# Recognition of the protease Prp by a nanobody

The target is Prp, a ribosomal processing cysteine protease from Lactobacillales.

Target sequence: MIRAQIQRDQAGNIVFFGLTGHADAGPYGSDIVCAAVSAVAIGAVNGIEQIAKVKPLVTMDAEAGGHLECRLPADLTVDQAKTAQVILANLALSLESIVADYADYVTLKYKVEA

Starting nanobody: EVQLVESGGGVVQPGGSLRLSCVASRISYIHLFMAWYRQTPGNQRDWLATISIFKFEEYADSVKGRFTVSRDNAKNTVYLQMNSLRPEDTALYYCRDFILDYWGQGTLVTVSS

A model of the two together, with the target as the first chain:
């Protein structure tokens, strides 16, 4: 089971996303759910860095369970914040689409930070 | 050009309910994320709720359990059902396309005895 989490601040902006776990799929190499989730998540990290020009706070642990966390830093310019929100909204939409088709393998939870 | 038009605001007593609507003018344009905000004089706009094209719903803590966001994709309309209204809910209410960063003109909600 892959567990995805997206967090918004009190202004409604996406400030964090995280992924944990594995898709307990069939044979190795046929696990398209893990590939899809990894592609969209890594694409979002790269987009924040290369397109929004923001260095995100990233934690990654590829051992045993897979683990990726990405948090936006404080004090973004208006343009950086807008671009980052578009990238993160696209990630959220992509994860929702994957969950809609593969709910037995992926969950997505939204939370609001204090 | 895309226009968002809010409606359904008005005056209601504490404990009452109102349903706000937000109609998008361009039916062929797909609004992937729509959000509701509110603003009191002298303050920034406060986020209330967000709904995706797939109807995933999110709420600010201040309104969770009292407000419900919904959408009718065929009518290009987003709704905010507001229950158990309190005087502190008095504000100008806006809908927003989160991706385009486009806002409506707002609809006024007044909660008073």
């Amino acid at each position: 089971m892959i567990r995805a989490q997206i967090q918004r601040d009190q202004a409604g902006n996406i400030v964090f996303f995280g992924l944990t776990g594995h898709a307990d799929a069939g044979p190795y190499g046929s696990d398209i759910v893990c590939a899809a989730v990894s592609a969209v998540a890594i694409g979002a990290v790269n987009g924040i860095e290369q397109i929004a020009k923001v260095k995100p706070l990233v934690t990654m642990d590829a051992e045993a369970g897979g683990h990726l966390e990405c948090r936006l830093p404080a004090d973004l310019t208006v343009d950086q914040a807008k671009t980052a929100q578009v990238i993160l909204a696209n990630l959220a939409l992509s994860l929702e689409s994957i969950v809609a088709d593969y709910a037995d393998y992926v969950t997505l939870k939204y939370k609001v930070e204090a | 050009e895309v226009q968002l038009v809010e409606s359904g605001g008005g005056v209601v007593q504490p404990g009452g309910s109102l349903r706000l609507s937000c109609v998008a003018s361009r039916i062929s344009y797909i609004h992937l994320f729509m959000a509701w905000y509110r603003q009191t004089p002298g303050n920034q706009r406060d986020w209330l709720a967000t709904i995706s094209i797939f109807k995933f719903e999110e709420y600010a803590d201040s309104v969770k359990g009292r407000f419900t966001v919904s959408r009718d994709n065929a009518k290009n309309t987003v709704y905010l059902q507001m229950n158990s209204l309190r005087p502190e809910d008095t504000a100008l209410y806006y809908c927003r396309d989160f991706i385009l960063d486009y806002w409506g003109q707002g609809t006024l909600v007044t909660v008073s005895s």

The site combines a helical surface, running from target Lys82 to Ala100, with strand residues Arg8, Leu108, Tyr110 and Val112 and a loop from Asp9 to Asn13. On the helical side, nonpolar Ala89 and Leu93 lie near polar Glu96 and Ser97. The nanobody engages the site with all three CDRs and part of its framework. Its numbering is sequential and follows no antibody scheme.

All structures and binding effects here come from computer prediction, not from experiment. Each candidate is made from the best design so far, the parent, and compared with it.

## 1. F54R

With F54R, predicted binding is much stronger. In CDR2, Phe54 lies against target Leu93 and Ser97. Arginine gives up Leu93, contacts Glu96 and forms a hydrogen bond with Ser97. A flexible side chain with a polar, positive tip probably suits these neighbors better than a nonpolar ring. This candidate becomes the parent.

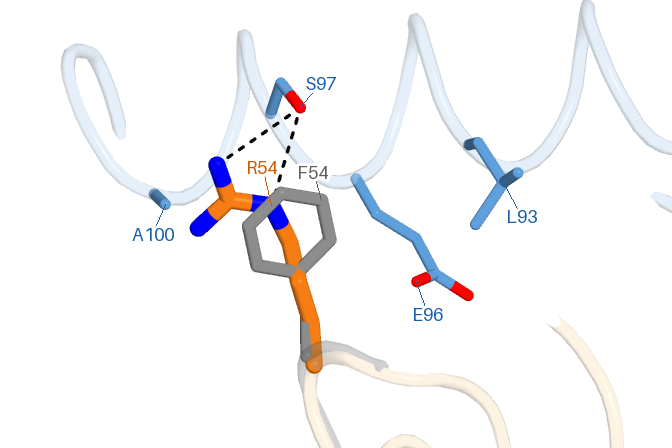
F54R near Leu93, Glu96 and Ser97, with the old side chain gray, the new one orange and target residues blue. The close-ups each come from a single predicted structure, whose polar contacts are dashed; the text counts only contacts that most of the models share.

## 2. L32V and S52V

Together, L32V and S52V bring a large predicted loss. In the parent, CDR1 Leu32 rests on target Leu93, and CDR2 Ser52 hydrogen-bonds to target Glu96. Valine shortens the first side chain and removes the hydroxyl from the second. The candidate cannot be placed reliably on the target, and the two effects cannot be separated. The parent stays.

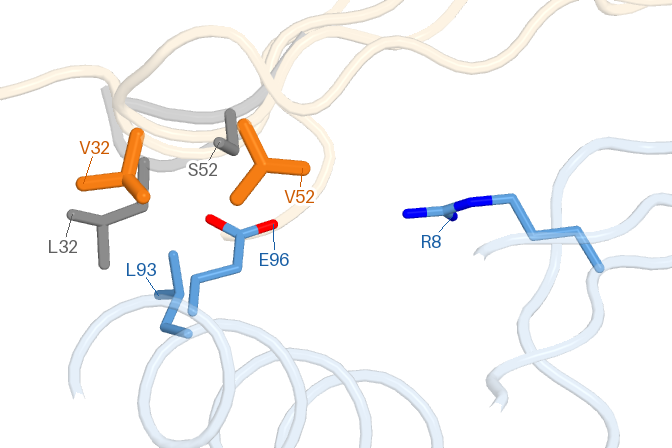
L32V and S52V, overlaid on the parent's pose, with target Arg8, Leu93 and Glu96.

## 3. F33D

F33D is predicted to destabilize the complex severely. Phe33 of CDR1 covers target Ala89 and Leu93, whereas the aspartate candidate has no dependable binding geometry. A carboxylate is costly to strip of water, and this nonpolar patch probably offers little in return. Phe33 is retained.

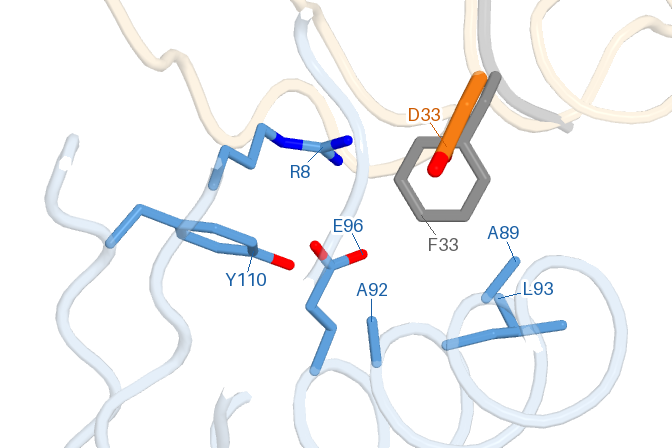
F33D with target Ala89, Ala92, Leu93 and Glu96.

## 4. I53W and F98H

The pairing of I53W and F98H comes out far behind in the prediction. CDR2 Ile53 only grazes target Leu93, while CDR3 Phe98 sits against target Asn13 and Gln85. The candidate's position is uncertain. Tryptophan's bulk, histidine's polarity or both could be responsible, and neither substitution is kept.

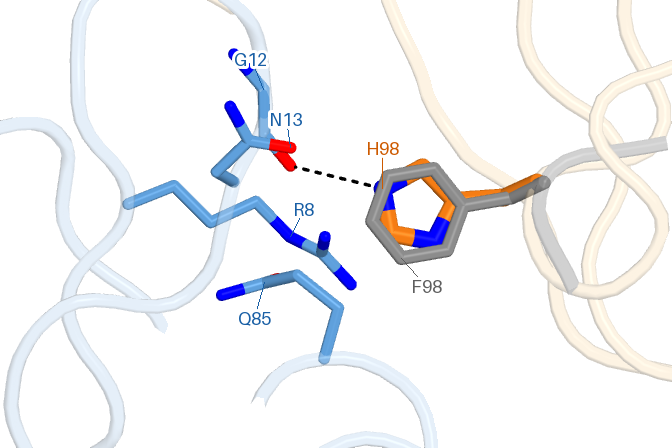
F98H beside target Gly12, Asn13 and Gln85.

## 5. L32P

L32P yields a predicted gain. Proline at this CDR1 position contacts target Leu93 just as leucine does, so the contacts do not explain the difference. Its ring restricts the backbone and may hold the loop in a useful shape. The new parent carries Pro32 and Arg54.

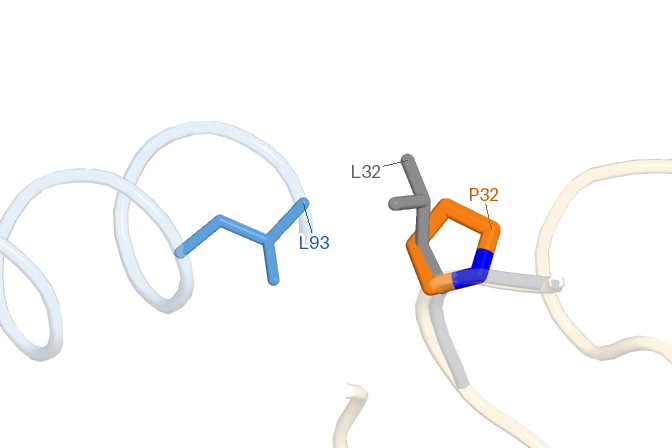
L32P against target Leu93.

## 6. R54G

R54G is expected to hurt binding. Arginine's side-chain contacts with target Glu96 and Ser97 disappear, although the glycine backbone hydrogen-bonds to Glu96. Elsewhere, binder Asp61 gains a hydrogen bond to target Gln10, and binder Tyr37 loses one to the backbone of target Ala11. The new bonds apparently compensate only in part, and Arg54 stays.

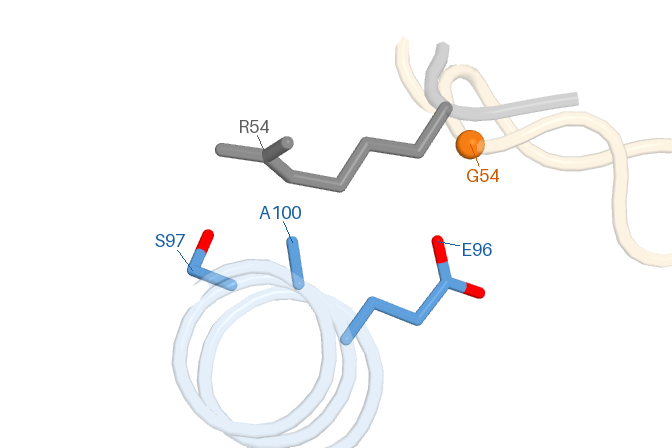
R54G with target Glu96, Ser97 and Ala100.

## 7. P32S and F33Y

When P32S is combined with F33Y, predicted binding is weaker. Ser32 merely brushes target Leu93, where proline makes firm contact. Tyr33 still covers target Ala89 and Leu93 and adds a hydrogen bond to Arg8, but binder Tyr37 loses its bond to Ala11. An extra hydrogen bond evidently does not ensure a net benefit, though neither substitution can be judged alone. Both are dropped.

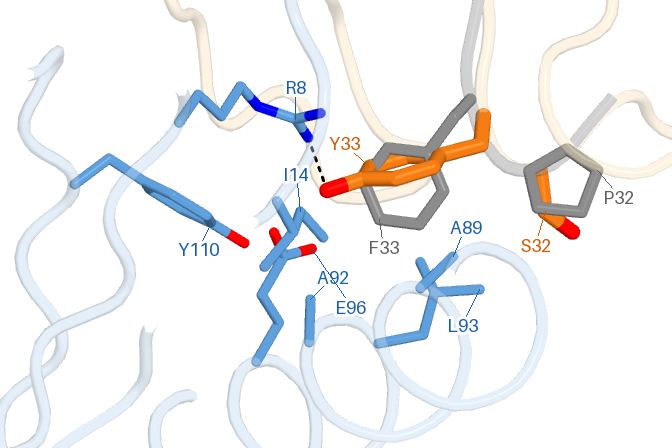
P32S and F33Y near target Arg8, Ala89 and Leu93.

## 8. R54F

R54F, which restores the starting residue, produces a large predicted loss. The ring returns to target Leu93 and Ser97, giving up the Glu96 contact and the Ser97 hydrogen bond. The preference for arginine over phenylalanine therefore holds with Pro32 present, and the parent is unchanged.

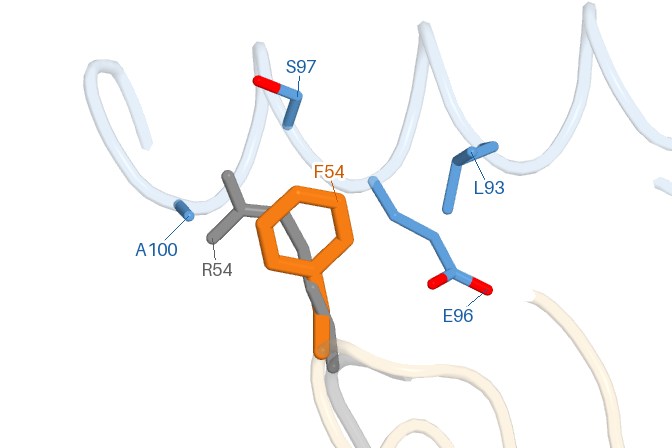
R54F beside target Leu93, Glu96 and Ser97.

## 9. R54Y

R54Y leaves predicted binding essentially unchanged. Tyrosine contacts target Leu93, Glu96 and Ser97, without arginine's hydrogen bond to Ser97. Neither that bond nor a positive charge is thus essential. Since tyrosine differs from phenylalanine only by a hydroxyl, a polar tip reaching Glu96 may be what counts. Arg54 remains in the parent.

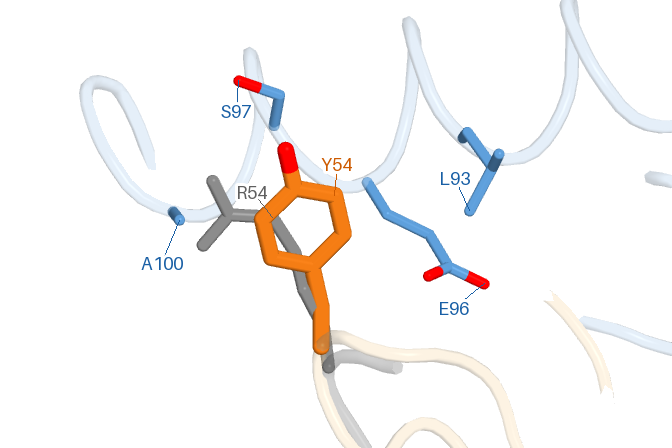
R54Y beside target Leu93, Glu96 and Ser97.

## 10. S52E

S52E is predicted to destabilize the complex greatly. Serine's hydrogen bond to target Glu96 is lost, and glutamate instead contacts target Tyr110 and bonds to its backbone. The whole nanobody shifts: Pro32 meets Glu96, Phe33 leaves Ala89 and Leu93 for Arg8 and Tyr110, and Tyr37 releases Ala11. A longer, negative side chain beside Glu96 plausibly forces this rearrangement. Ser52 is kept.

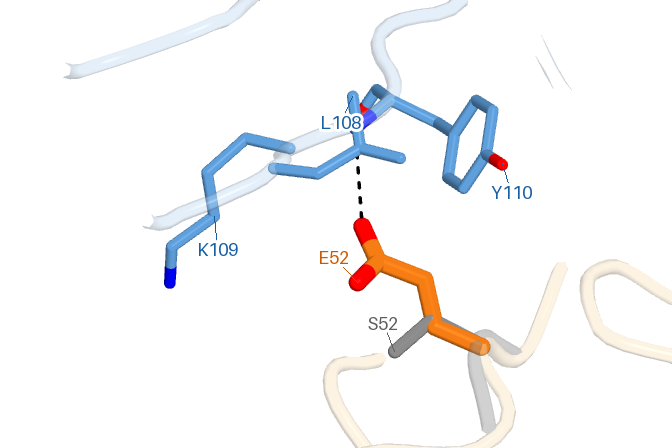
S52E near target Leu108, Lys109 and Tyr110, with the parent overlaid on the new pose.

## 11. R54T and F56V

R54T with F56V falls far behind the parent in the prediction, with no trustworthy placement on the target. In the parent's CDR2, Arg54 reaches target Glu96 and Ser97, and Phe56 spans Glu96 and Tyr110. Both replacements are short and branched and may lack the necessary reach, but their separate effects are unknown. The pair is discarded.

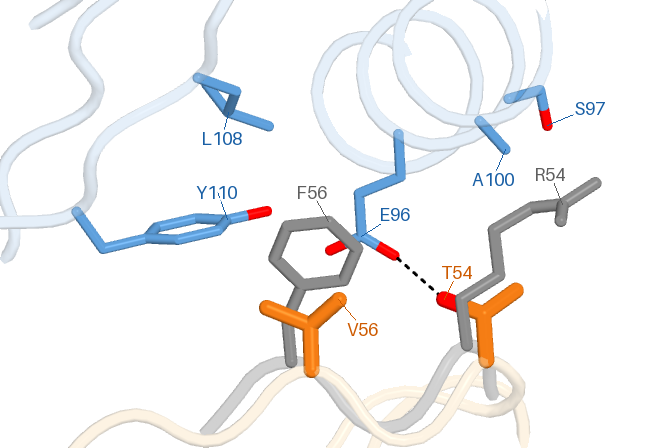
R54T and F56V with target Glu96, Ser97 and Tyr110.

## 12. F33M and R54K

F33M with R54K comes out ahead in the prediction. Methionine preserves the nonpolar contact with target Ala89 and Leu93, while lysine keeps Glu96 but lets go of Ser97. Binder Phe98 gains contact with Ala89, and Tyr37 loses its bond to Ala11. Flexible methionine may allow a closer fit around Ala89, although the credit belongs to the pair. The parent now carries Pro32, Met33 and Lys54.

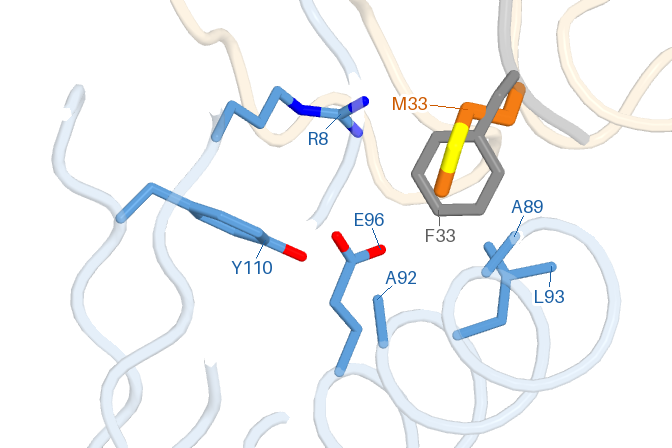
F33M near target Ala89, Ala92 and Leu93.

## 13. F98W

Predicted binding is much weaker with F98W. CDR3 Phe98 lies on target Gln85 and Ala89. Tryptophan keeps Gln85 but trades Ala89 for Gly12 and Asn13 in the target loop. The larger ring system seems to fit poorly against the helix, despite touching more residues. Phe98 stays.

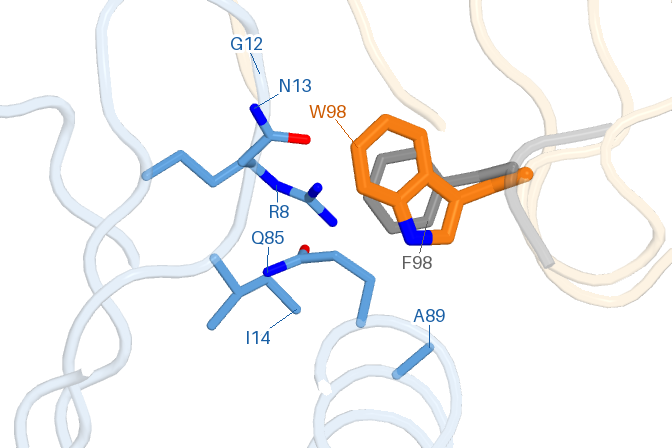
F98W among target Gly12, Asn13, Gln85 and Ala89.

## 14. T50S

T50S gives a predicted loss. CDR2 Thr50 rests against target Arg8, which serine, lacking the methyl group, hardly reaches. Binder Lys54 picks up target Ser97 and Ala100, but the close fit at Arg8 appears to be worth more. The parent keeps threonine.

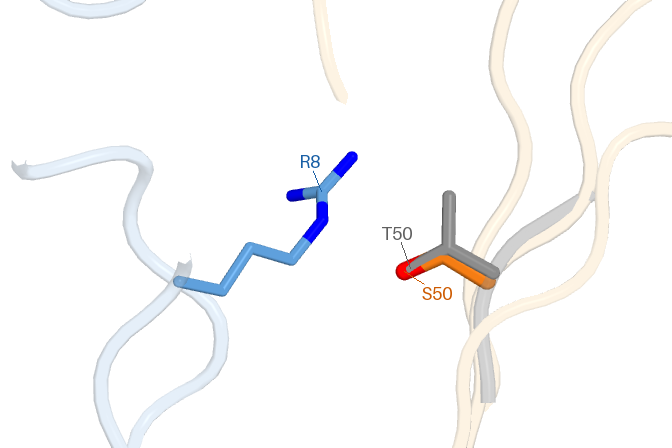
T50S beside target Arg8.

## 15. S52K

S52K is expected to hurt considerably. Lysine might seem a natural partner for target Glu96, to which Ser52 hydrogen-bonds, yet the candidate finds no well-defined position. With both glutamate and lysine faring badly here, limited room is a likelier explanation than charge alone. Serine is retained.

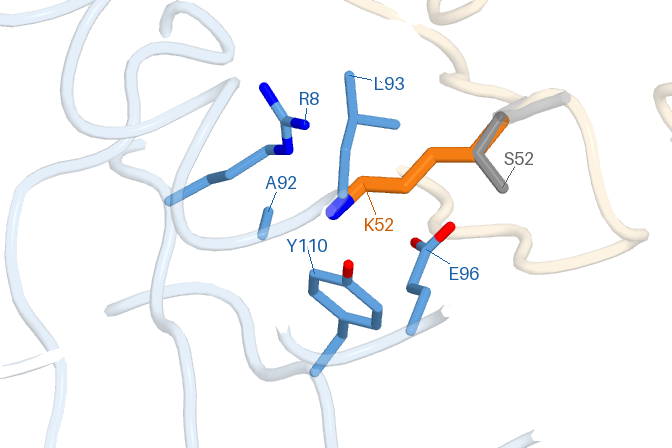
S52K, overlaid on the parent's pose, near target Arg8, Glu96 and Tyr110.

## 16. S52G and F56L

A large predicted loss follows from S52G with F56L, and the binding geometry becomes uncertain. Glycine removes the hydroxyl that bonds to target Glu96, and leucine replaces the flat ring lying against Glu96 and Tyr110. Either change could loosen CDR2's hold. Neither is carried forward.

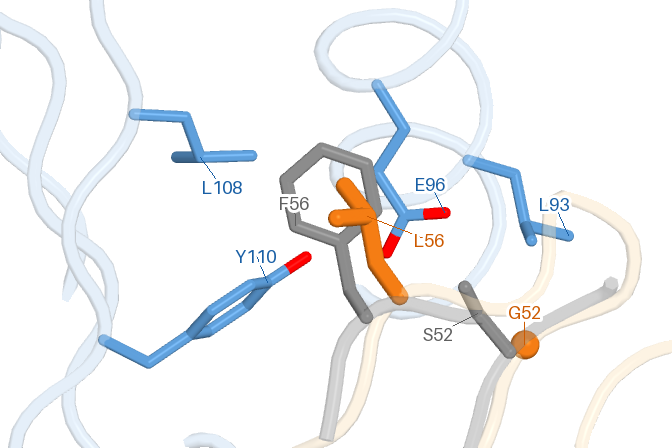
S52G and F56L with target Leu93, Glu96 and Tyr110.

## 17. F98I

With F98I, predicted binding is weaker. Isoleucine makes no lasting contact with the target, whereas phenylalanine reaches Gln85 and Ala89. Nonpolar character alone seems insufficient: isoleucine is probably too short, just as tryptophan may be too large. The parent stands.

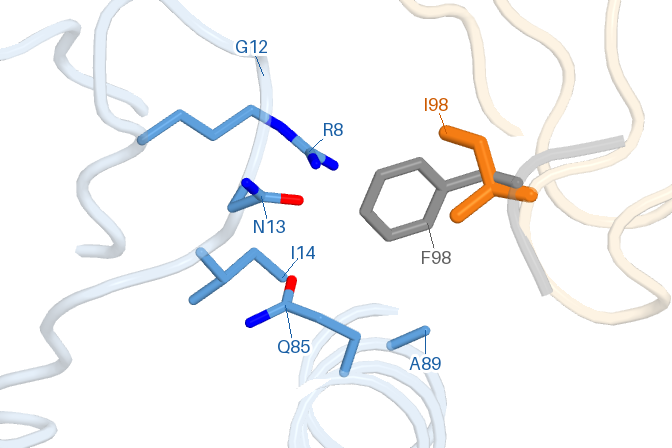
F98I near target Asn13, Gln85 and Ala89.

## 18. Y59V and I99S

Y59V and I99S together are predicted to destabilize the complex substantially. CDR2 Tyr59 skims target Val112, and valine loses even that. CDR3 Ile99 contacts target Ala89, whereas serine only grazes Val86. Binder Met33 also leaves Ala89, Phe98 loses Gln85 and gains Gly12, and Tyr37 regains its Ala11 bond. Uncovering Ala89 is a plausible cause, though the two substitutions are not tested apart. Both are set aside.

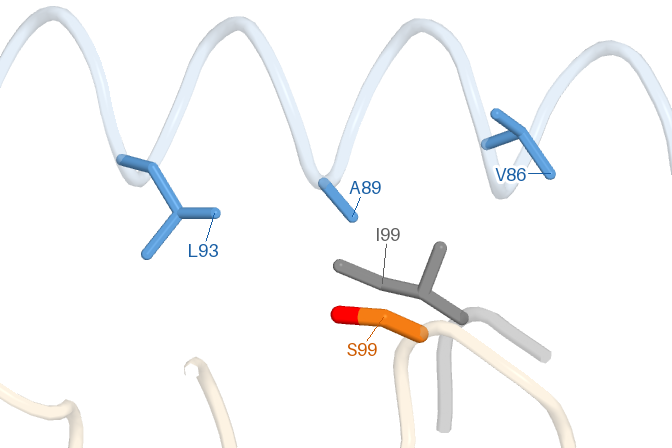
I99S near target Val86, Ala89 and Leu93.

## 19. M33D

M33D leads to a large predicted loss. Methionine covers target Ala89 and Leu93, while aspartate again leaves the nanobody without a reliable placement. The same result from both phenylalanine and methionine parents suggests that this patch resists a short, charged side chain. Met33 is kept.

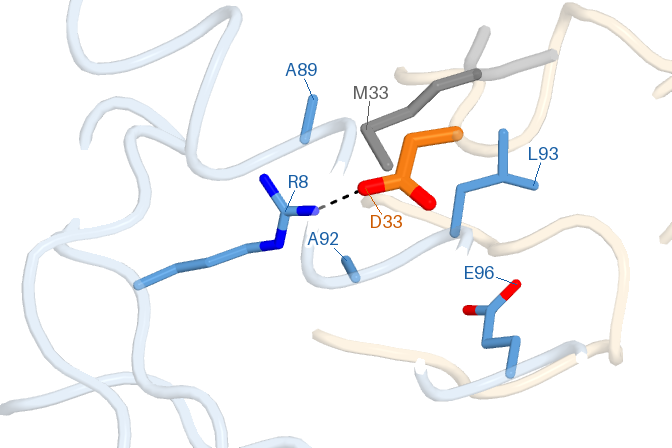
M33D with target Ala89, Ala92 and Leu93.

## What the target asks of a binder

The best design overall is candidate 12, which differs from the start by L32P, F33M and F54K. Its predicted binding is far stronger than the starting nanobody's, and its interface is modelled with confidence.

Final sequence: EVQLVESGGGVVQPGGSLRLSCVASRISYIHPMMAWYRQTPGNQRDWLATISIKKFEEYADSVKGRFTVSRDNAKNTVYLQMNSLRPEDTALYYCRDFILDYWGQGTLVTVSS

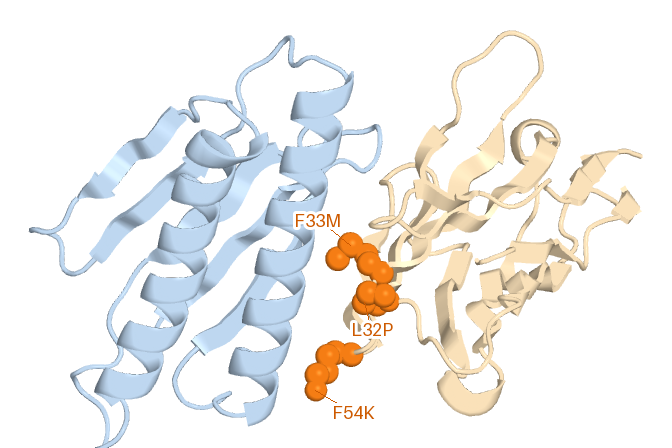
The final complex, with the target pale blue, the binder pale orange and side chains that differ from the start as orange spheres.

The predictions favor nonpolar cover for target Ala89 and Leu93, supplied by binder Pro32, Met33, Phe98 and Ile99. Position 33 accommodates methionine or phenylalanine, and position 98 prefers phenylalanine to both isoleucine and tryptophan.

Around target Glu96, they favor a small hydrogen-bonding serine at binder position 52 and a long, polar-tipped side chain at 54: arginine, tyrosine or, alongside Met33, lysine. Binder Phe56 links Glu96 to Tyr110, although it is never varied alone. At target Arg8, binder Thr50 is preferred to serine. Binder Trp47 also contacts Arg8, and Glu58 forms a salt bridge with it, but neither is tested by substitution.

The predictions argue against aspartate at binder position 33, long charged residues at 52, and phenylalanine or glycine at 54. On this surface, side chains that match their neighbors in size and polarity appear to matter more than added contacts.